The binder covered a patch on the ribosomal silencing factor RsfS from Candidatus Kinetoplastibacterium, where aromatic and aliphatic side chains from helices and strands lay among charged residues. It was a 116-residue nanobody, numbered here sequentially rather than by an antibody scheme. All structures and binding effects came from computational prediction, not laboratory measurement.

Target: MCIDKLQQNIIEILEDLKSQDIVILDTKSNTILFDKMIITTSSSNRHGRAIATNLYKTKNKLNKSIKIEGVENGDWIIVDLEDIVVHIMQKDYRDLYDLESLWNK

Starting nanobody: EVQLVESGGGLVQAGGSLGLSCSASGLNFSKAAMGWYRQAPGKQREFVARILPYDITDYADTVKGRFTISRDNAKNTVYLQMNSLKPEDTAVYYCSSKEPKRPEYWGQGTLVTVSS

Predicted complex (target, then binder):
């Protein structure tokens, strides 16, 4: 599956689950570990976990190995889909850490 | 309440190395954004480095490749390893902490002097 199709599939899941403020960053110039980063806002720990769970349940459809960190807490969950890393964050955490400023050119 | 205590400052010759540490208490350390800032005489305090949960790091352009921030969650301690020091690195170095829904806290600072 090419990265653009993977990105589109991830975006559809995020939109279907009503996550907010989806931002896509091209990270090729900053790291060789992954090509894109997607950041989205969850409304609660439970909402963030639901998003992560749905991404995990579609791993066969996405044909990707998926690693998840932070699901127990739920404040900031990282879903590693190899070429794309998804950050699911509650607003307070997203605003504080400001990950976008780390990867903006 | 939150307390941040820096140590490790001193006098070092240009090209040398120095390690700073900051002990933190009164906060949820593993979820805090921890940082180092510095203030040279007559200048405004400037960002040096920060470390986020998941050990995501961010550096000022002036220190990239020379300084390394790290932390030990078991000891509630954040570190700044400073290599290839230059006289312009002379400053008081401050540890900072940020948590969601709390103000930013600062230590009292530790002086680093780099002689030419």

Mutations refer to the nanobody, and each mutant was compared with the reference, the best design up to that point.

## Mutant 1: p.Pro53Phe

As I read the prediction, p.Pro53Phe was a loss for binding. Pro53 in CDR2 had rested against target Trp76 and Tyr97, whereas the mutant could not be placed reliably. Phenylalanine may have been too bulky, or the loop may have needed proline's rigidity.

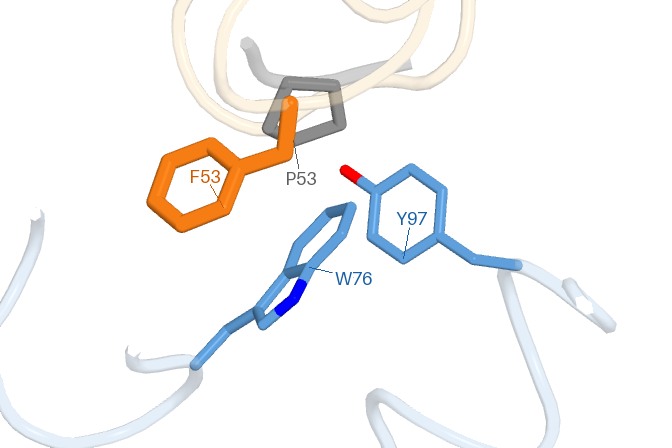
p.Pro53Phe beside target Trp76 and Tyr97, with the old side chain gray, the new one orange and target residues blue. These views use one predicted model apiece and draw its polar contacts as dashes; the discussion ignores those that don't recur across predictions.

## Mutant 2: p.Arg50Gly, p.Glu99Ile, p.Pro100His

The computed outcome of p.Arg50Gly, p.Glu99Ile and p.Pro100His was strongly negative for binding. Arg50 in CDR2 had hydrogen-bonded to the target's Tyr97 backbone. In CDR3, Glu99 had grazed target Leu96, while Pro100 lay against Tyr93 and Leu96. No dependable pose emerged, and no single mutation could be blamed.

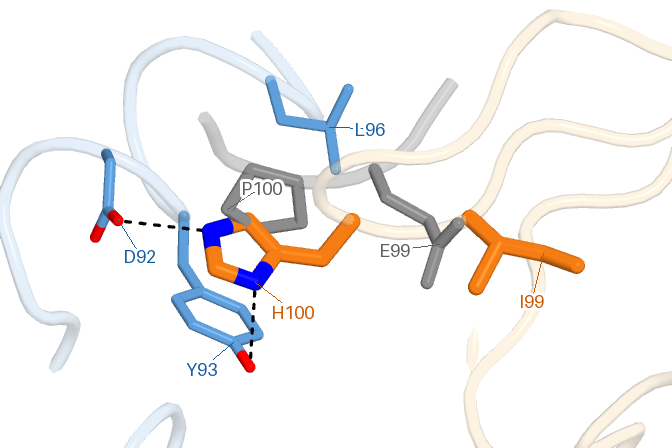
p.Pro100His and p.Glu99Ile with target Asp92, Tyr93 and Leu96.

## Mutant 3: p.Ala33Ser, p.Tyr54Lys, p.Ile56Thr

Together, p.Ala33Ser, p.Tyr54Lys and p.Ile56Thr sharply reduced predicted affinity, leaving the pose uncertain. Ala33 in CDR1 had touched target Tyr97. In CDR2, Tyr54 had covered target Glu69, Trp76 and Ile78, and Ile56 had met Trp76. All the replacements were more polar, which probably suited this largely hydrophobic surface poorly.

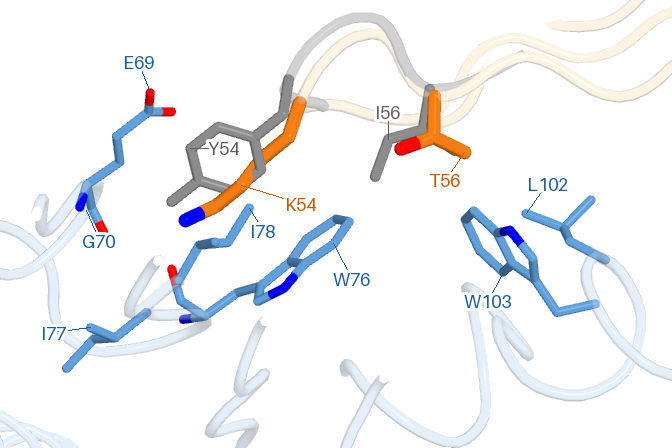
p.Tyr54Lys and p.Ile56Thr, laid onto the earlier pose, near target Glu69, Trp76 and Ile78.

## Mutant 4: p.Tyr54Arg

The modelled interaction of p.Tyr54Arg gained strength over the reference. Like tyrosine, arginine lay against target Trp76 and Ile78 and hydrogen-bonded to the Trp76 backbone, but it also formed a salt bridge with Glu69, plausibly explaining the gain. Elsewhere, binder Arg50 gained a hydrogen bond to the target's Asp98 backbone, and Ala33 eased away from Tyr97. This mutant became the reference.

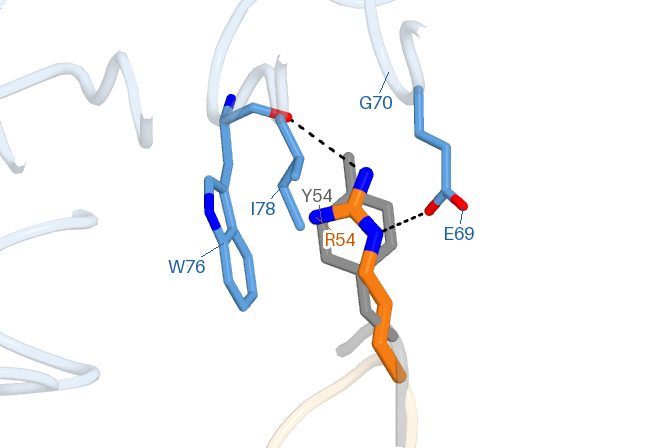
p.Tyr54Arg with target Glu69, Trp76 and Ile78.

## Mutant 5: p.Pro100Gly

As a result of p.Pro100Gly, much predicted affinity was lost. The proline ring had leaned on the helical target residues Tyr93 and Leu96, and with glycine no trustworthy pose was found. Removing the side chain presumably sacrificed hydrophobic contact and loosened CDR3.

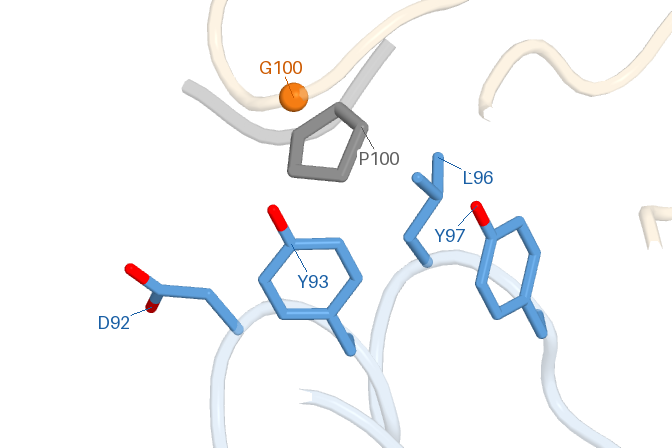
p.Pro100Gly with target Asp92, Tyr93, Leu96 and Tyr97.

## Mutant 6: p.Lys101Tyr

I read p.Lys101Tyr as a large predicted loss for binding. Lys101 in CDR3 had lain against target Asp92 and formed a salt bridge with it. Neutral tyrosine could not supply that charge pairing, which may explain why the mutant had no settled placement.

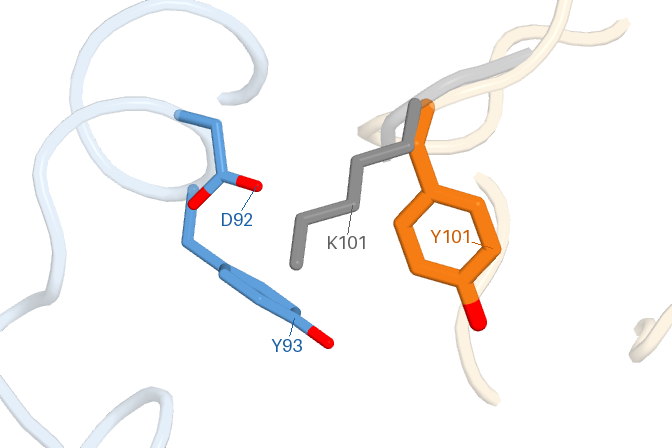
p.Lys101Tyr, laid onto the earlier pose, with target Asp92 and Tyr93.

## Mutant 7: p.Ile56Thr

Computed against the reference, p.Ile56Thr was strongly negative for binding. Ile56 had pressed against target Trp76, and the mutant's pose was unreliable. Threonine keeps the branched shape but is smaller and polar, so it probably covered the indole ring poorly. This mutation alone could have accounted for the result of mutant 3.

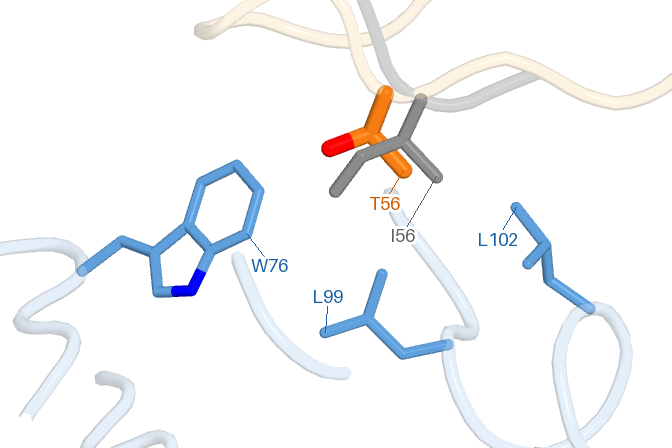
p.Ile56Thr with target Trp76, Leu99 and Leu102.

## Mutant 8: p.Ala33Trp

The p.Ala33Trp substitution greatly reduced predicted affinity. Ala33 had only brushed target Tyr97, suggesting some spare room, yet tryptophan yielded no credible complex. Its rigid double ring probably exceeded the space available.

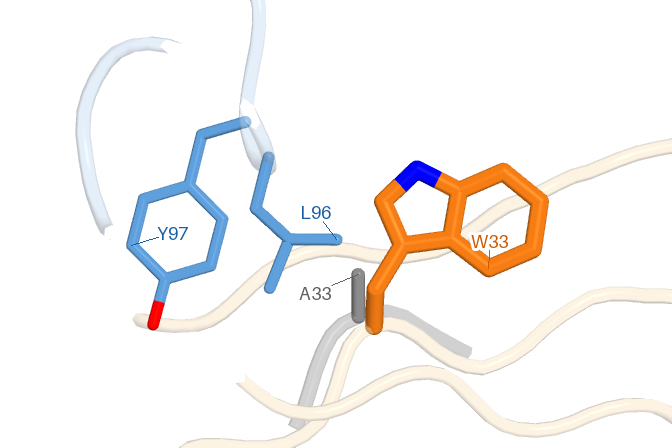
p.Ala33Trp with target Leu96 and Tyr97.

## Mutant 9: p.Asn28Thr, p.Ala33Ile, p.Arg50Ser

With p.Asn28Thr, p.Ala33Ile and p.Arg50Ser, the modelled interaction grew stronger. Ile33 reached target Leu96 and Tyr97, apparently filling the space that alanine left, and binder Lys31 gained contact with target Tyr93. Ser50 gave up arginine's hydrogen bonds to target Tyr97, Asp98 and Ser101, while position 28 in CDR1 made no lasting contact before or after. Better packing may have outweighed the lost bonds, although no mutation was isolated. All were carried forward.

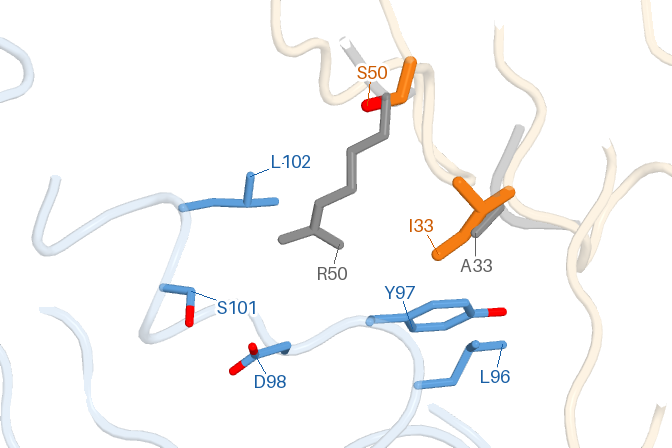
p.Arg50Ser and p.Ala33Ile with target Leu96, Tyr97, Asp98 and Ser101.

## Mutant 10: p.Arg54Tyr

Through p.Arg54Tyr, predicted affinity was gained. The restored tyrosine traded the salt bridge for packing against target Glu69, while keeping the Trp76 backbone hydrogen bond and contact with Trp76 and Ile78. The contacts did not explain why the preference seen in mutant 4 had reversed; the intervening mutations may have altered the fit. Tyr54 entered the reference.

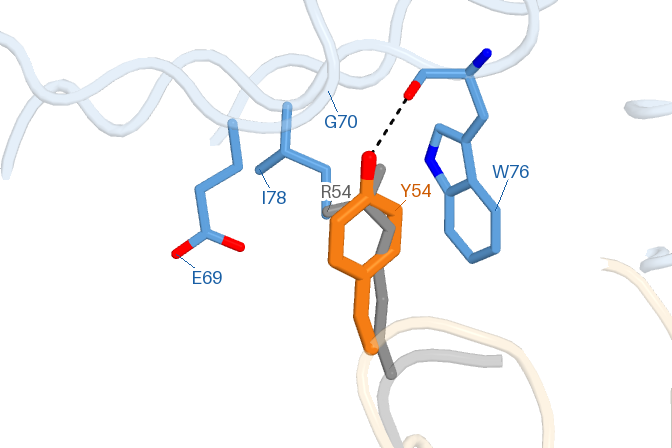
p.Arg54Tyr with target Glu69, Trp76 and Ile78.

## Mutant 11: p.Lys31Val, p.Leu52Val, p.Ile56Leu

To my eye, p.Lys31Val, p.Leu52Val and p.Ile56Leu amounted to a heavy predicted loss for binding. Lys31 in CDR1 had paired with target Asp75 and touched Tyr93, while Leu52 and Ile56 in CDR2 had met Tyr97 and Trp76, respectively. The mutant lacked a convincing pose. Lost charge, shortening and altered branching could each have contributed.

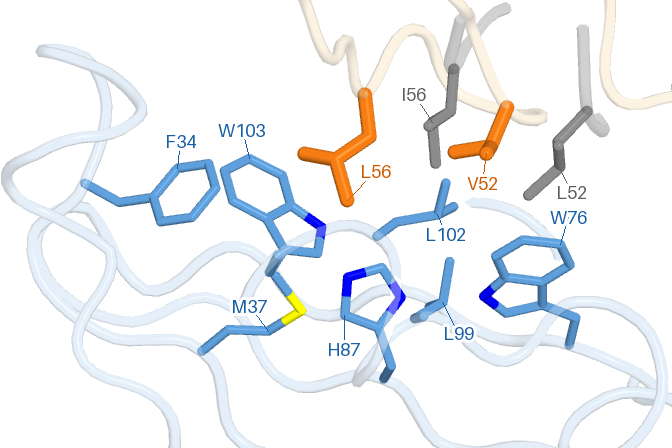
p.Ile56Leu and p.Leu52Val with target Trp76, Leu99, Leu102 and Trp103.

## Mutant 12: p.Asp58Pro

The computed outcome of p.Asp58Pro was essentially flat for binding. Proline in this CDR2 position kept aspartate's contact with target Leu102 but lost the salt bridge to Lys105. That pairing, with the target's terminal residue, may have been too mobile to contribute much. The reference kept Asp58.

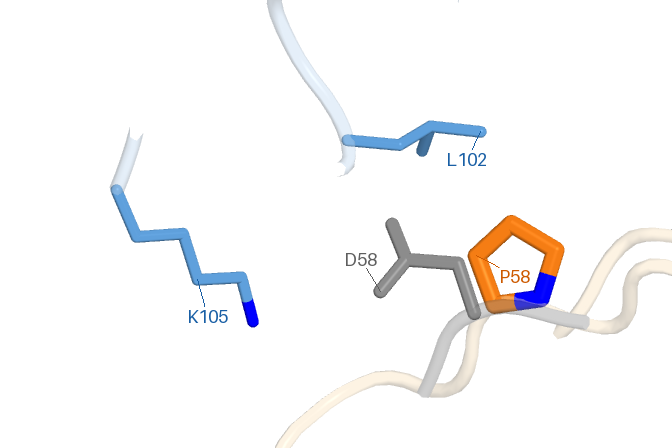
p.Asp58Pro with target Leu102 and Lys105.

## Mutant 13: p.Tyr54Glu

The p.Tyr54Glu substitution severely reduced predicted affinity, and the binder could not be positioned with certainty. Glutamate removed the ring that had covered target Trp76 and Ile78 and probably brought a repelling charge near Glu69. Tyrosine and arginine had both offered a long, flat-ended side chain without that penalty.

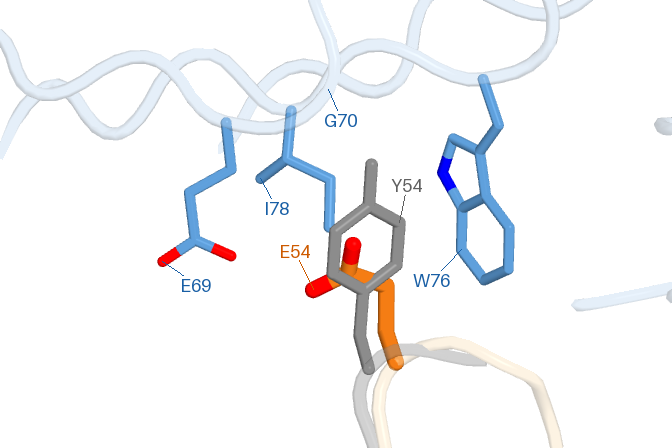
p.Tyr54Glu, laid onto the earlier pose, with target Glu69, Trp76 and Ile78.

## Mutant 14: p.Lys31Ser, p.Ile33Val, p.Tyr54His

The modelled interaction of the p.Lys31Ser, p.Ile33Val and p.Tyr54His mutant was far weaker than the reference's. Ser31 kept its backbone hydrogen bond to target Tyr97 but lost Asp75 and Tyr93. Val33 still met target Leu96 and Tyr97. His54 retained tyrosine's packing partners but lacked the bond to the Trp76 backbone. Added contacts from binder Leu52 to Trp76 and Lys98 to Leu96 apparently could not offset the polar losses.

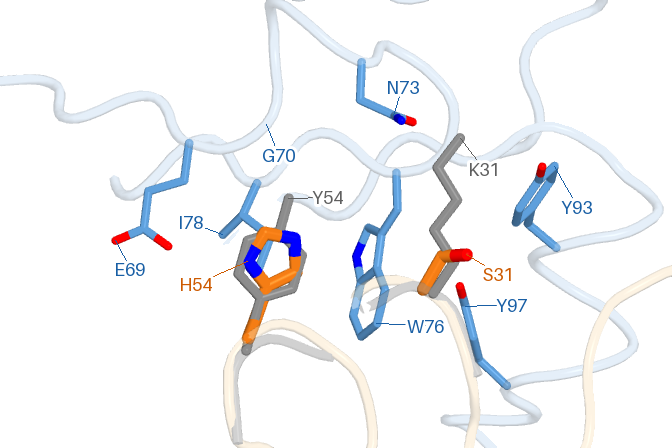
p.Tyr54His and p.Lys31Ser with target Glu69, Trp76, Ile78, Tyr93 and Tyr97.

## Mutant 15: p.Pro100Val

As a result of p.Pro100Val, predicted affinity rose. Valine preserved proline's contacts with target Tyr93 and Leu96 and also reached Asp92. Read alongside the glycine mutant, this suggested that compact hydrophobic bulk mattered more here than the proline ring itself. Val100 was carried forward.

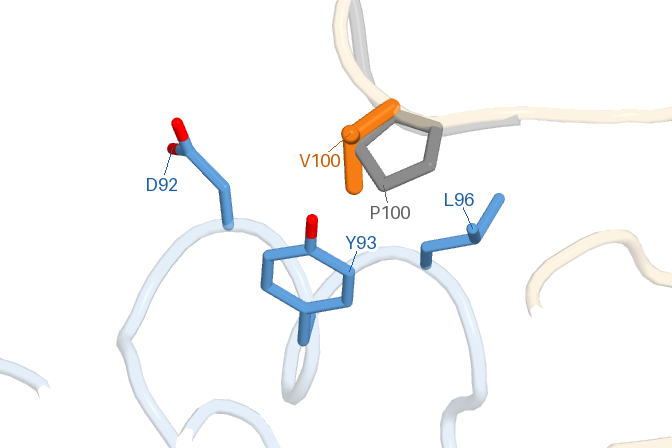
p.Pro100Val with target Asp92, Tyr93 and Leu96.

## Mutant 16: p.Lys31Val

I took p.Lys31Val to be a large predicted loss for binding. The backbone hydrogen bond to target Tyr97 survived, but the salt bridge with Asp75 vanished. Lysine's reach and charge therefore seemed important, and their removal may also have hurt mutants 11 and 14.

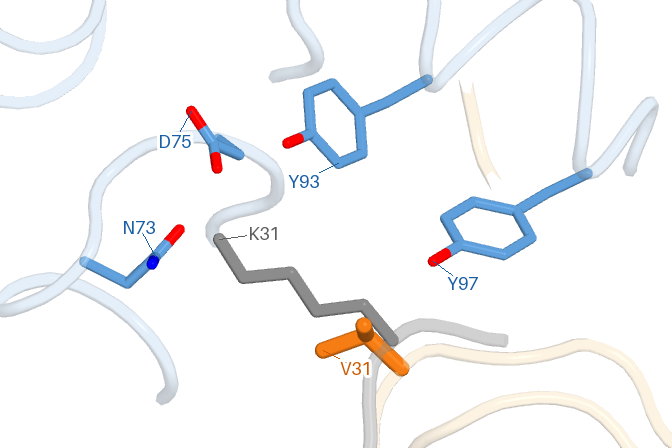
p.Lys31Val with target Asn73, Asp75, Tyr93 and Tyr97.

## The resulting design

Mutant 15 was the best overall, carrying p.Asn28Thr, p.Ala33Ile, p.Arg50Ser and p.Pro100Val. Its interface was modelled with confidence, and its predicted binding was far better than the starting nanobody's.

Final nanobody: EVQLVESGGGLVQAGGSLGLSCSASGLTFSKAIMGWYRQAPGKQREFVASILPYDITDYADTVKGRFTISRDNAKNTVYLQMNSLKPEDTAVYYCSSKEVKRPEYWGQGTLVTVSS

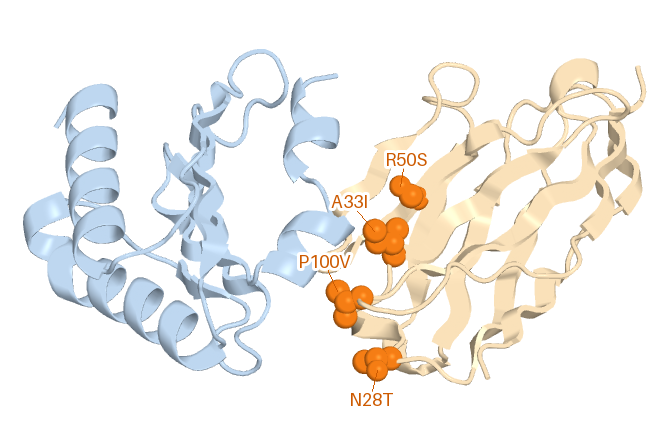
The final complex, with the target pale blue, the binder pale orange and side chains differing from the start as orange spheres.

## What the target wanted

The predictions favored closely fitted hydrophobic side chains over target Trp76, Tyr93, Leu96 and Tyr97. Binder Pro53 and Ile56 covered Trp76, and Val100 suited the helix bearing Tyr93 and Leu96. Ile33 and Leu52 lay against Tyr97, though neither was tested alone. Position 54 did best with tyrosine or arginine, depending on background, each covering Trp76 and Ile78 and bonding to the Trp76 backbone.

Around this core, the predictions favored lysines at binder positions 31 and 101, opposite target Asp75 and Asp92, whereas the salt bridge from Asp58 appeared dispensable. They disfavored large aromatics at 33 and 53, negative charge at 54, a small polar residue at 56, glycine at 100, and uncharged replacements for either lysine.